Engineer: The target is a putative DNA-binding transcriptional regulator from Enterobacteriaceae, possibly just one domain of it.

Target sequence: MGWQTRMLELRDKQLIGTNHYHQIRSTLFMMMEWDAEIRERIGVLNYIQQRTGISRSVIAEVLSALRKREYIQMNKGKLVSVTRLPDDY

Starting binder: SRRRFEEFLREIRAIVEAAARGEEPSVDDFRRIFARYGVRSDEALTHALALVPPGDQRVLSAIVKAFSA

Here is the predicted structure of the unmutated complex.
Amino acid sequence: MGWQTRMLELRDKQLIGTNHYHQIRSTLFMMMEWDAEIRERIGVLNYIQQRTGISRSVIAEVLSALRKREYIQMNKGKLVSVTRLPDDY
Amino acid sequence: SRRRFEEFLREIRAIVEAAARGEEPSVDDFRRIFARYGVRSDEALTHALALVPPGDQRVLSAIVKAFSA
């Protein structure tokens, strides 16, 4: 329950647009296509920020929401795995 | 400095663009650029990787290998 509610809260506060979530989602999928050696060197938050231009605080909130639902796993700021990413919220 | 960092990124972009035209990316070319500008931070590495189309794994790998040397 918490994931969709949190994303709707962020939208209601005008902290994220629908396009922002889809940009973050797309970037996470692309990163999972890489060899692990590449993923292990890159901070997920920093890479998404450089690719998308979305603010660090918005990205951090989206990543936190995804982690709480176990849609993604992260270790020391690096992307470990993606179980699934919802199409919408 | 900001000017030197912008020059660093411009040199990286030139190799990335050459690779898009079909030239093979060279780990040594990236390594020379990292050495020339004294690039050693993960933040700078992330900026460089963000210039690469995310599907170009050969270029991404070359940059990572050059940085890790």

Analyst: All structures and outcomes here come from computation, and none is measured.

Engineer: What do S61P and F67Y do in the binder's fourth helix?

Analyst: Predicted binding is reduced, so the start remains the working design. Y67 adds a hydrogen bond to the target's R41, but P61 loses serine's faint touch on target I38, and binder P54 and Q57 lose their contacts with target W34 and D35. Proline may distort the helix, though this pair cannot separate the mutations.

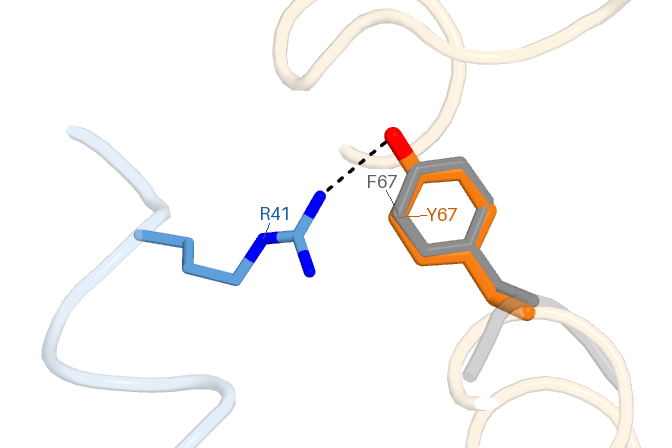
F67Y beside target R41, with the old binder laid onto the new pose, the old side chain gray, the new orange and target residues blue. Each close-up shows one of several predicted models, with close polar atoms joined by dashes; a bond that most other predictions lack is treated as absent in the text.

Engineer: And L49F in helix 3, with V52H in the following loop?

Analyst: Computed binding goes down sharply. Originally, L49 rests against target I42 and V52's backbone hydrogen-bonds to target R51. The mutant has no reliable pose, so crowding by the rings is only a guess.

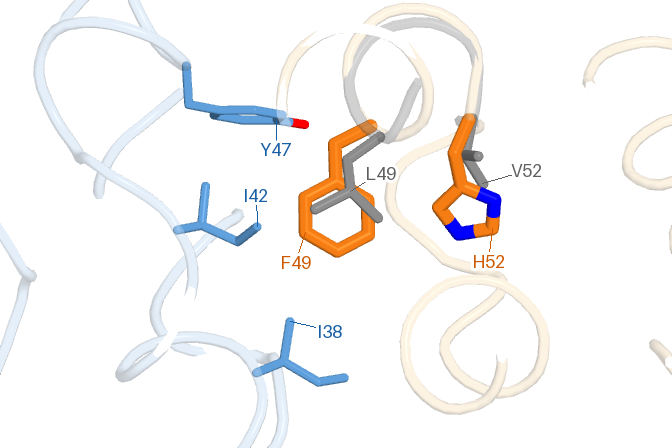
L49F and V52H with target I38, I42 and Y47.

Engineer: What about P54I, in that loop?

Analyst: It is expected to reduce affinity. Isoleucine still lies against target M30 and R51, but the backbone hydrogen bond to target W34 disappears. Proline's rigidity probably shapes the loop for that bond.

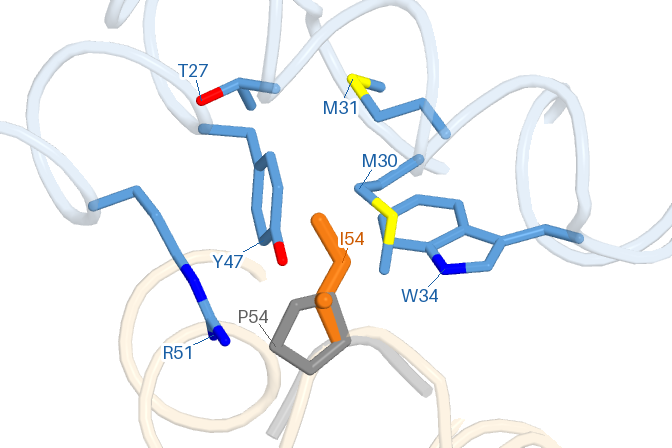
P54I among target M30, W34, Y47 and R51.

Engineer: How does S68Y fare, at the end of helix 4?

Analyst: Predicted binding is essentially unchanged, and S68 stays. Tyrosine leans on target R41, which serine only grazes. However, binder D42 and F67 lose R41, and V64 loses target I38, so the exchanges may cancel.

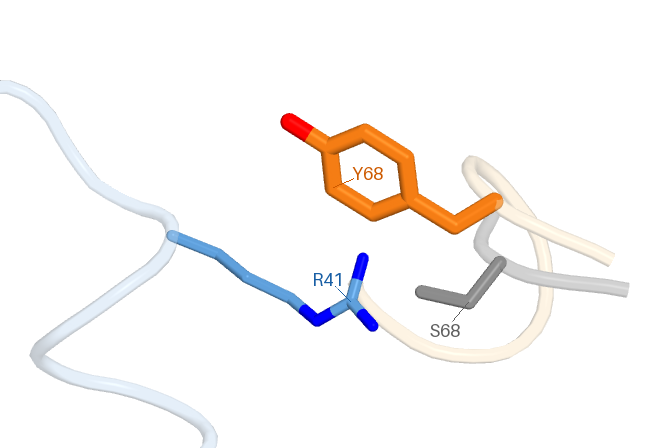
S68Y next to target R41.

Engineer: Suppose helix 3 takes T46L and H47L?

Analyst: Computed binding falls steeply. Binder T46 normally sits against target N46 and Y47, while H47 hydrogen-bonds to target Q50. Two leucines may suit this fairly polar patch poorly, but no dependable pose emerges to show why.

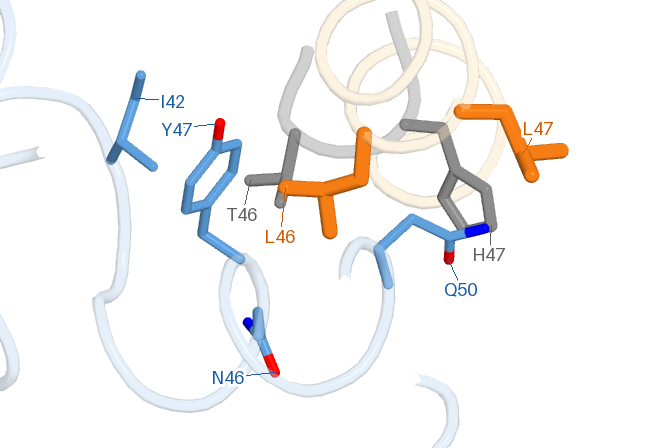
T46L and H47L with target N46, Y47 and Q50.

Engineer: And T46E with V64E, in helices 3 and 4?

Analyst: Predicted binding is reduced, and the pose is again uncertain. V64 originally contacts target I38, a hydrophobic neighbour that would poorly accommodate a charge. Still, either glutamate could be responsible.

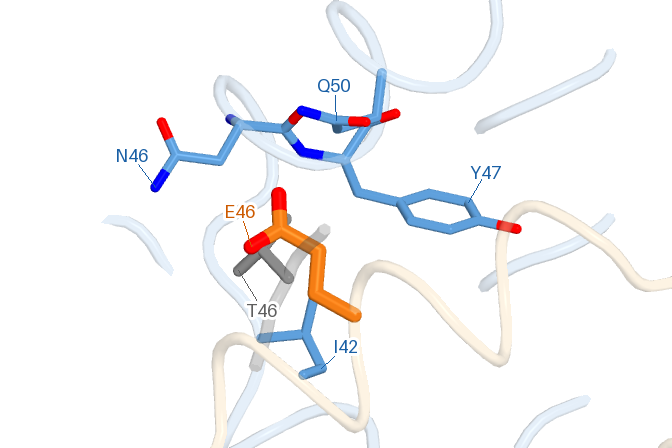
T46E near target I42, N46, Y47 and Q50.

Engineer: What happens with Q57N, early in helix 4?

Analyst: Computed binding goes down. Glutamine lies against target W34 and hydrogen-bonds to the target's D35 backbone. Asparagine, one carbon shorter, bonds to the target's E33 backbone instead, and binder P54 loses its bond to W34. Reach appears to matter.

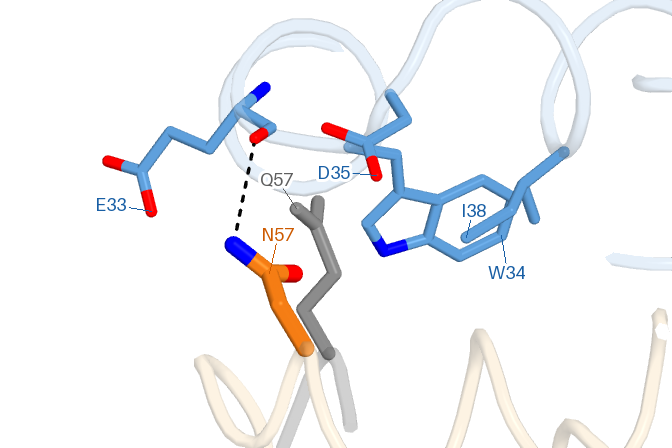
Q57N beside target E33, W34, D35 and I38.

Engineer: How about T46F and L49V in helix 3?

Analyst: The pair is expected to reduce affinity. F46 keeps target N46 but loses Y47, which V49 picks up alongside target I42. Binder D42 loses its salt bridge to target R41, H47 its packing on target Q50, and V64 its contact with target I38. Redistributing bulk may shift the binder.

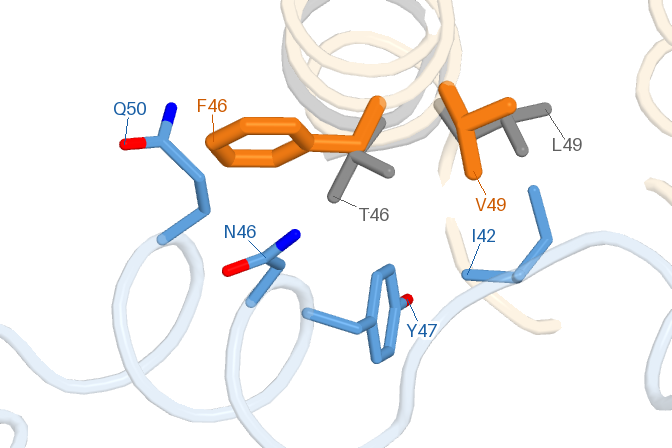
T46F and L49V with target I42, N46, Y47 and Q50.

Engineer: What does F67Y do alone?

Analyst: Predicted binding holds level, so the working design is still the start. Either ring rests on target R41. This points to S61P as the likely liability in the first round.

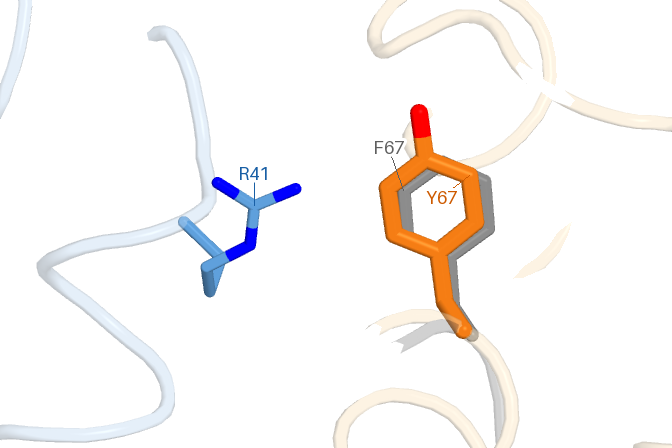
F67Y alongside target R41.

Engineer: And D42E with H47A, both in helix 3?

Analyst: Predicted binding is improved, and this becomes the working design. The longer E42 forms a salt bridge with target K78, where aspartate paired with target R41. A47 gives up the hydrogen bond to target Q50 and hardly reaches it. Glutamate's reach or alanine's preference for helices could help, but neither mutation is isolated.

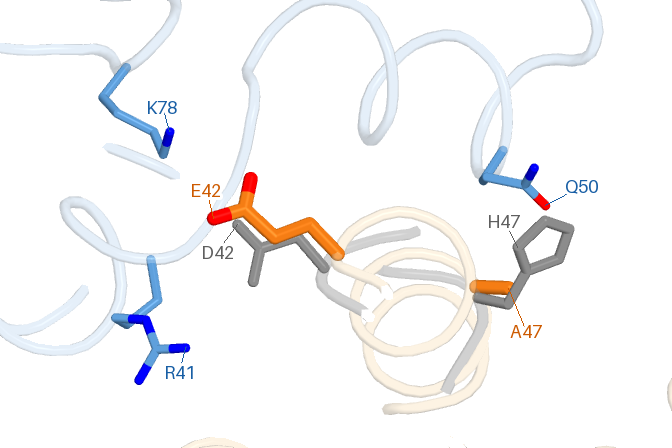
D42E and H47A with target R41, Q50 and K78.

Engineer: What about D56N, in the loop before helix 4?

Analyst: Computed binding stays about the same, and D56 is retained. Neither residue keeps a contact with the target, which may explain why removing the charge matters little.

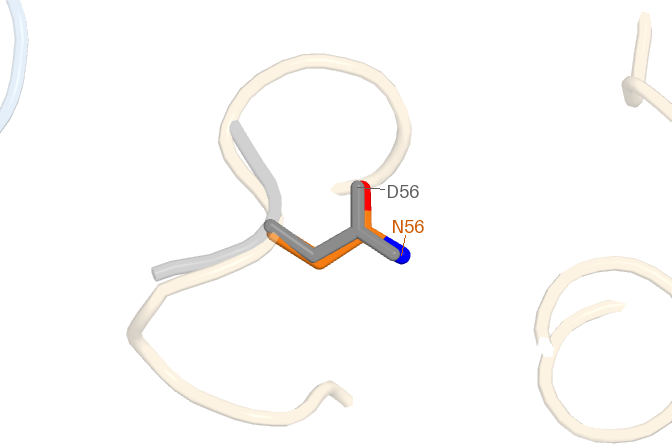
D56N, with no target residue close enough to draw.

Engineer: And P54A in that loop, with L60Y in helix 4?

Analyst: Predicted binding is greatly reduced, with no trustworthy pose. P54 normally engages target M30, W34 and R51, and L60 nestles against target W34 and I38. A looser loop or an oversized ring could each disturb the fit around W34.

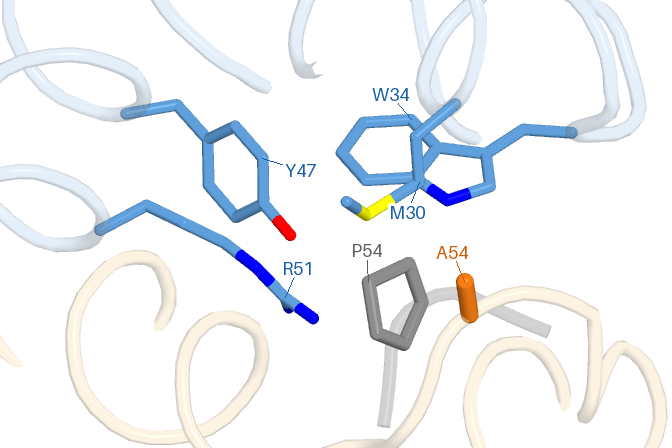
P54A with target M30, W34, Y47 and R51.

Engineer: How does V64I fare in helix 4?

Analyst: It is expected to enhance affinity, and it joins the working design. Valine by now contacts only target R41, whereas isoleucine spans target I38, R41 and I42. The extra carbon seems to fill a hydrophobic gap, outweighing the loss of binder F67's contact with R41 and A50's backbone bond to target R51.

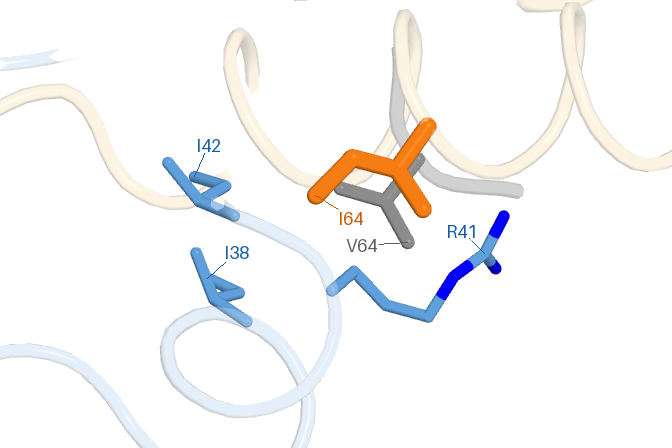
V64I against target I38, R41 and I42.

Engineer: What does Q57S do in the same helix?

Analyst: Computed binding drops a long way. In the working design, glutamine hydrogen-bonds to the backbone of target E33 and D35 and lies against target W34 and I38. Serine only brushes them, and binder P54 loses its W34 bond. As with asparagine, the side chain seems too short.

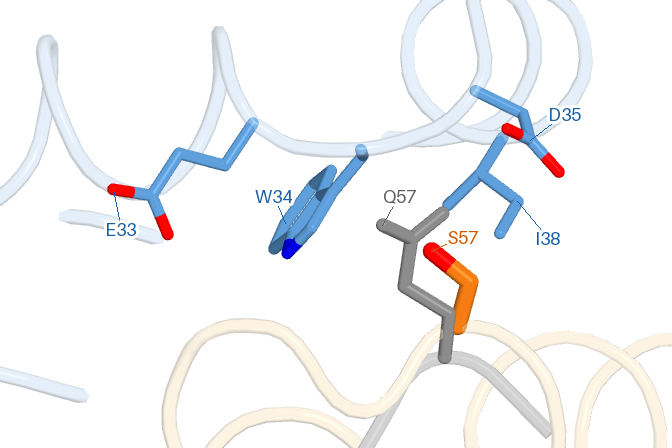
Q57S near target E33, W34, D35 and I38.

Engineer: And T46F with P53D, in the loop after helix 3?

Analyst: A large reduction in affinity is expected. F46 adds target I42 to threonine's contacts with target N46, Y47 and Q50, but binder L60 and I64 both lose target I38. Position 53 makes no lasting contact either way. The ring may displace helix 4, or losing proline may loosen the loop.

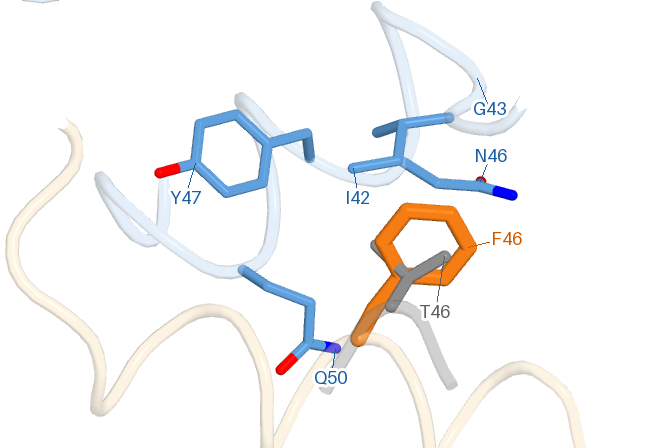
T46F among target I42, N46, Y47 and Q50.

Engineer: What about L60V in helix 4?

Analyst: Predicted binding is much reduced. Valine keeps target W34 but no longer reaches I38. Binder P54 and Q57 also lose their hydrogen bonds to the target, suggesting that leucine's length seats this whole region.

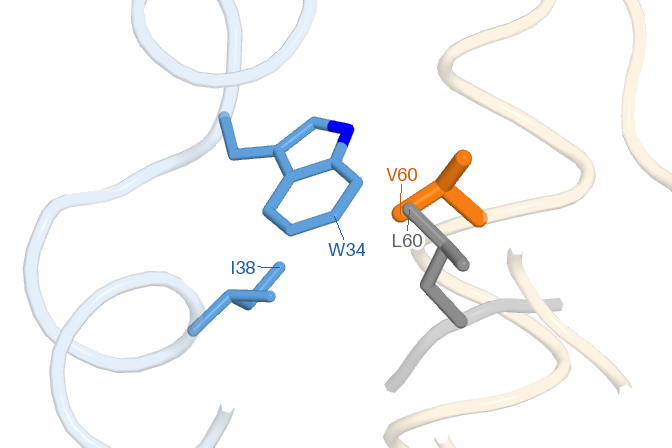
L60V beside target W34 and I38.

Engineer: How does S68D do at the end of that helix?

Analyst: Computed binding goes up, and the mutation enters the working design. Aspartate turns serine's glancing contact with target R41 into a salt bridge. Since tyrosine brought no gain earlier, complementary charge seems more useful here than bulk.

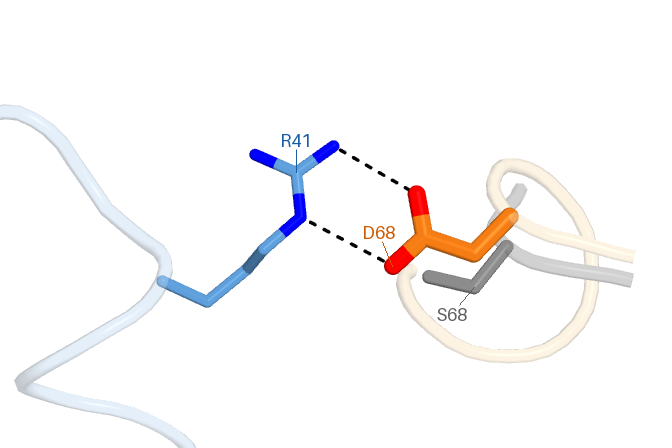
S68D next to target R41.

Engineer: And L45G in helix 3?

Analyst: Predicted binding is reduced. Leucine only skims target R41, and glycine makes no stable contact. Binder E42, which pairs with R41 in the current working design, loses that salt bridge. Glycine may weaken the helix that positions it.

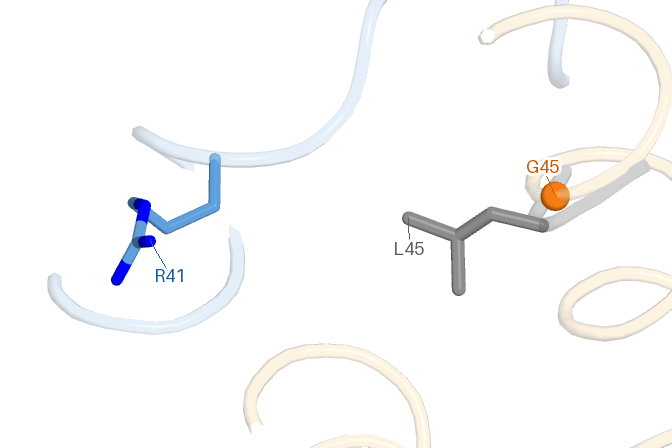
L45G near target R41.

Engineer: What about R10A and I33V, in the binder's first two helices?

Analyst: Predicted binding is about unchanged, so neither is kept. Both positions lack sustained target contact before and after, which fits that result.

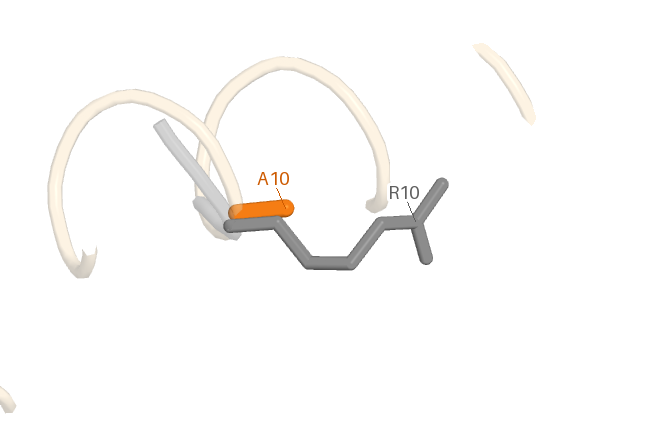
R10A, with no target residue near enough to draw.

Engineer: Which design comes out best overall?

Analyst: The one carrying D42E, H47A, V64I and S68D. Its predicted binding is far better than the start's, and its interface is modelled confidently.

Final binder: SRRRFEEFLREIRAIVEAAARGEEPSVDDFRRIFARYGVRSEEALTAALALVPPGDQRVLSAIIKAFDA

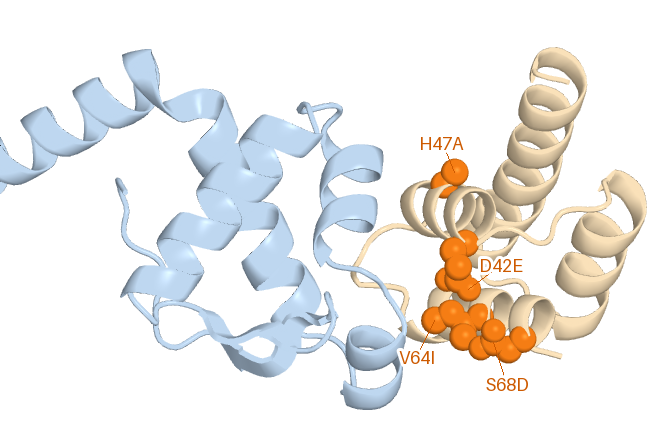
The final complex, with the target pale blue, the binder pale orange and side chains that differ from the start as orange spheres.

Engineer: What does this target want from a binder?

Analyst: The predictions favor well-sized aliphatic side chains along the target's W34, I38 and I42: leucine at binder position 60 and isoleucine at 64, with L49 also meeting I42. Around target W34, they favor binder P54 to shape the loop and Q57 to reach the target's backbone. Acidic residues at binder 42 and 68 complement target R41. Binder T46 and A50 cover the target's N46, Y47, Q50 and R51, while the hydrogen bond from binder 47 appears dispensable.

The predictions argue against shortening binder 57 or 60, replacing P54, or putting glycine at 45. Proline at 61, charge at 64 and larger residues at 46, 49 or 60 also look unfavorable, although that evidence comes only from paired mutations.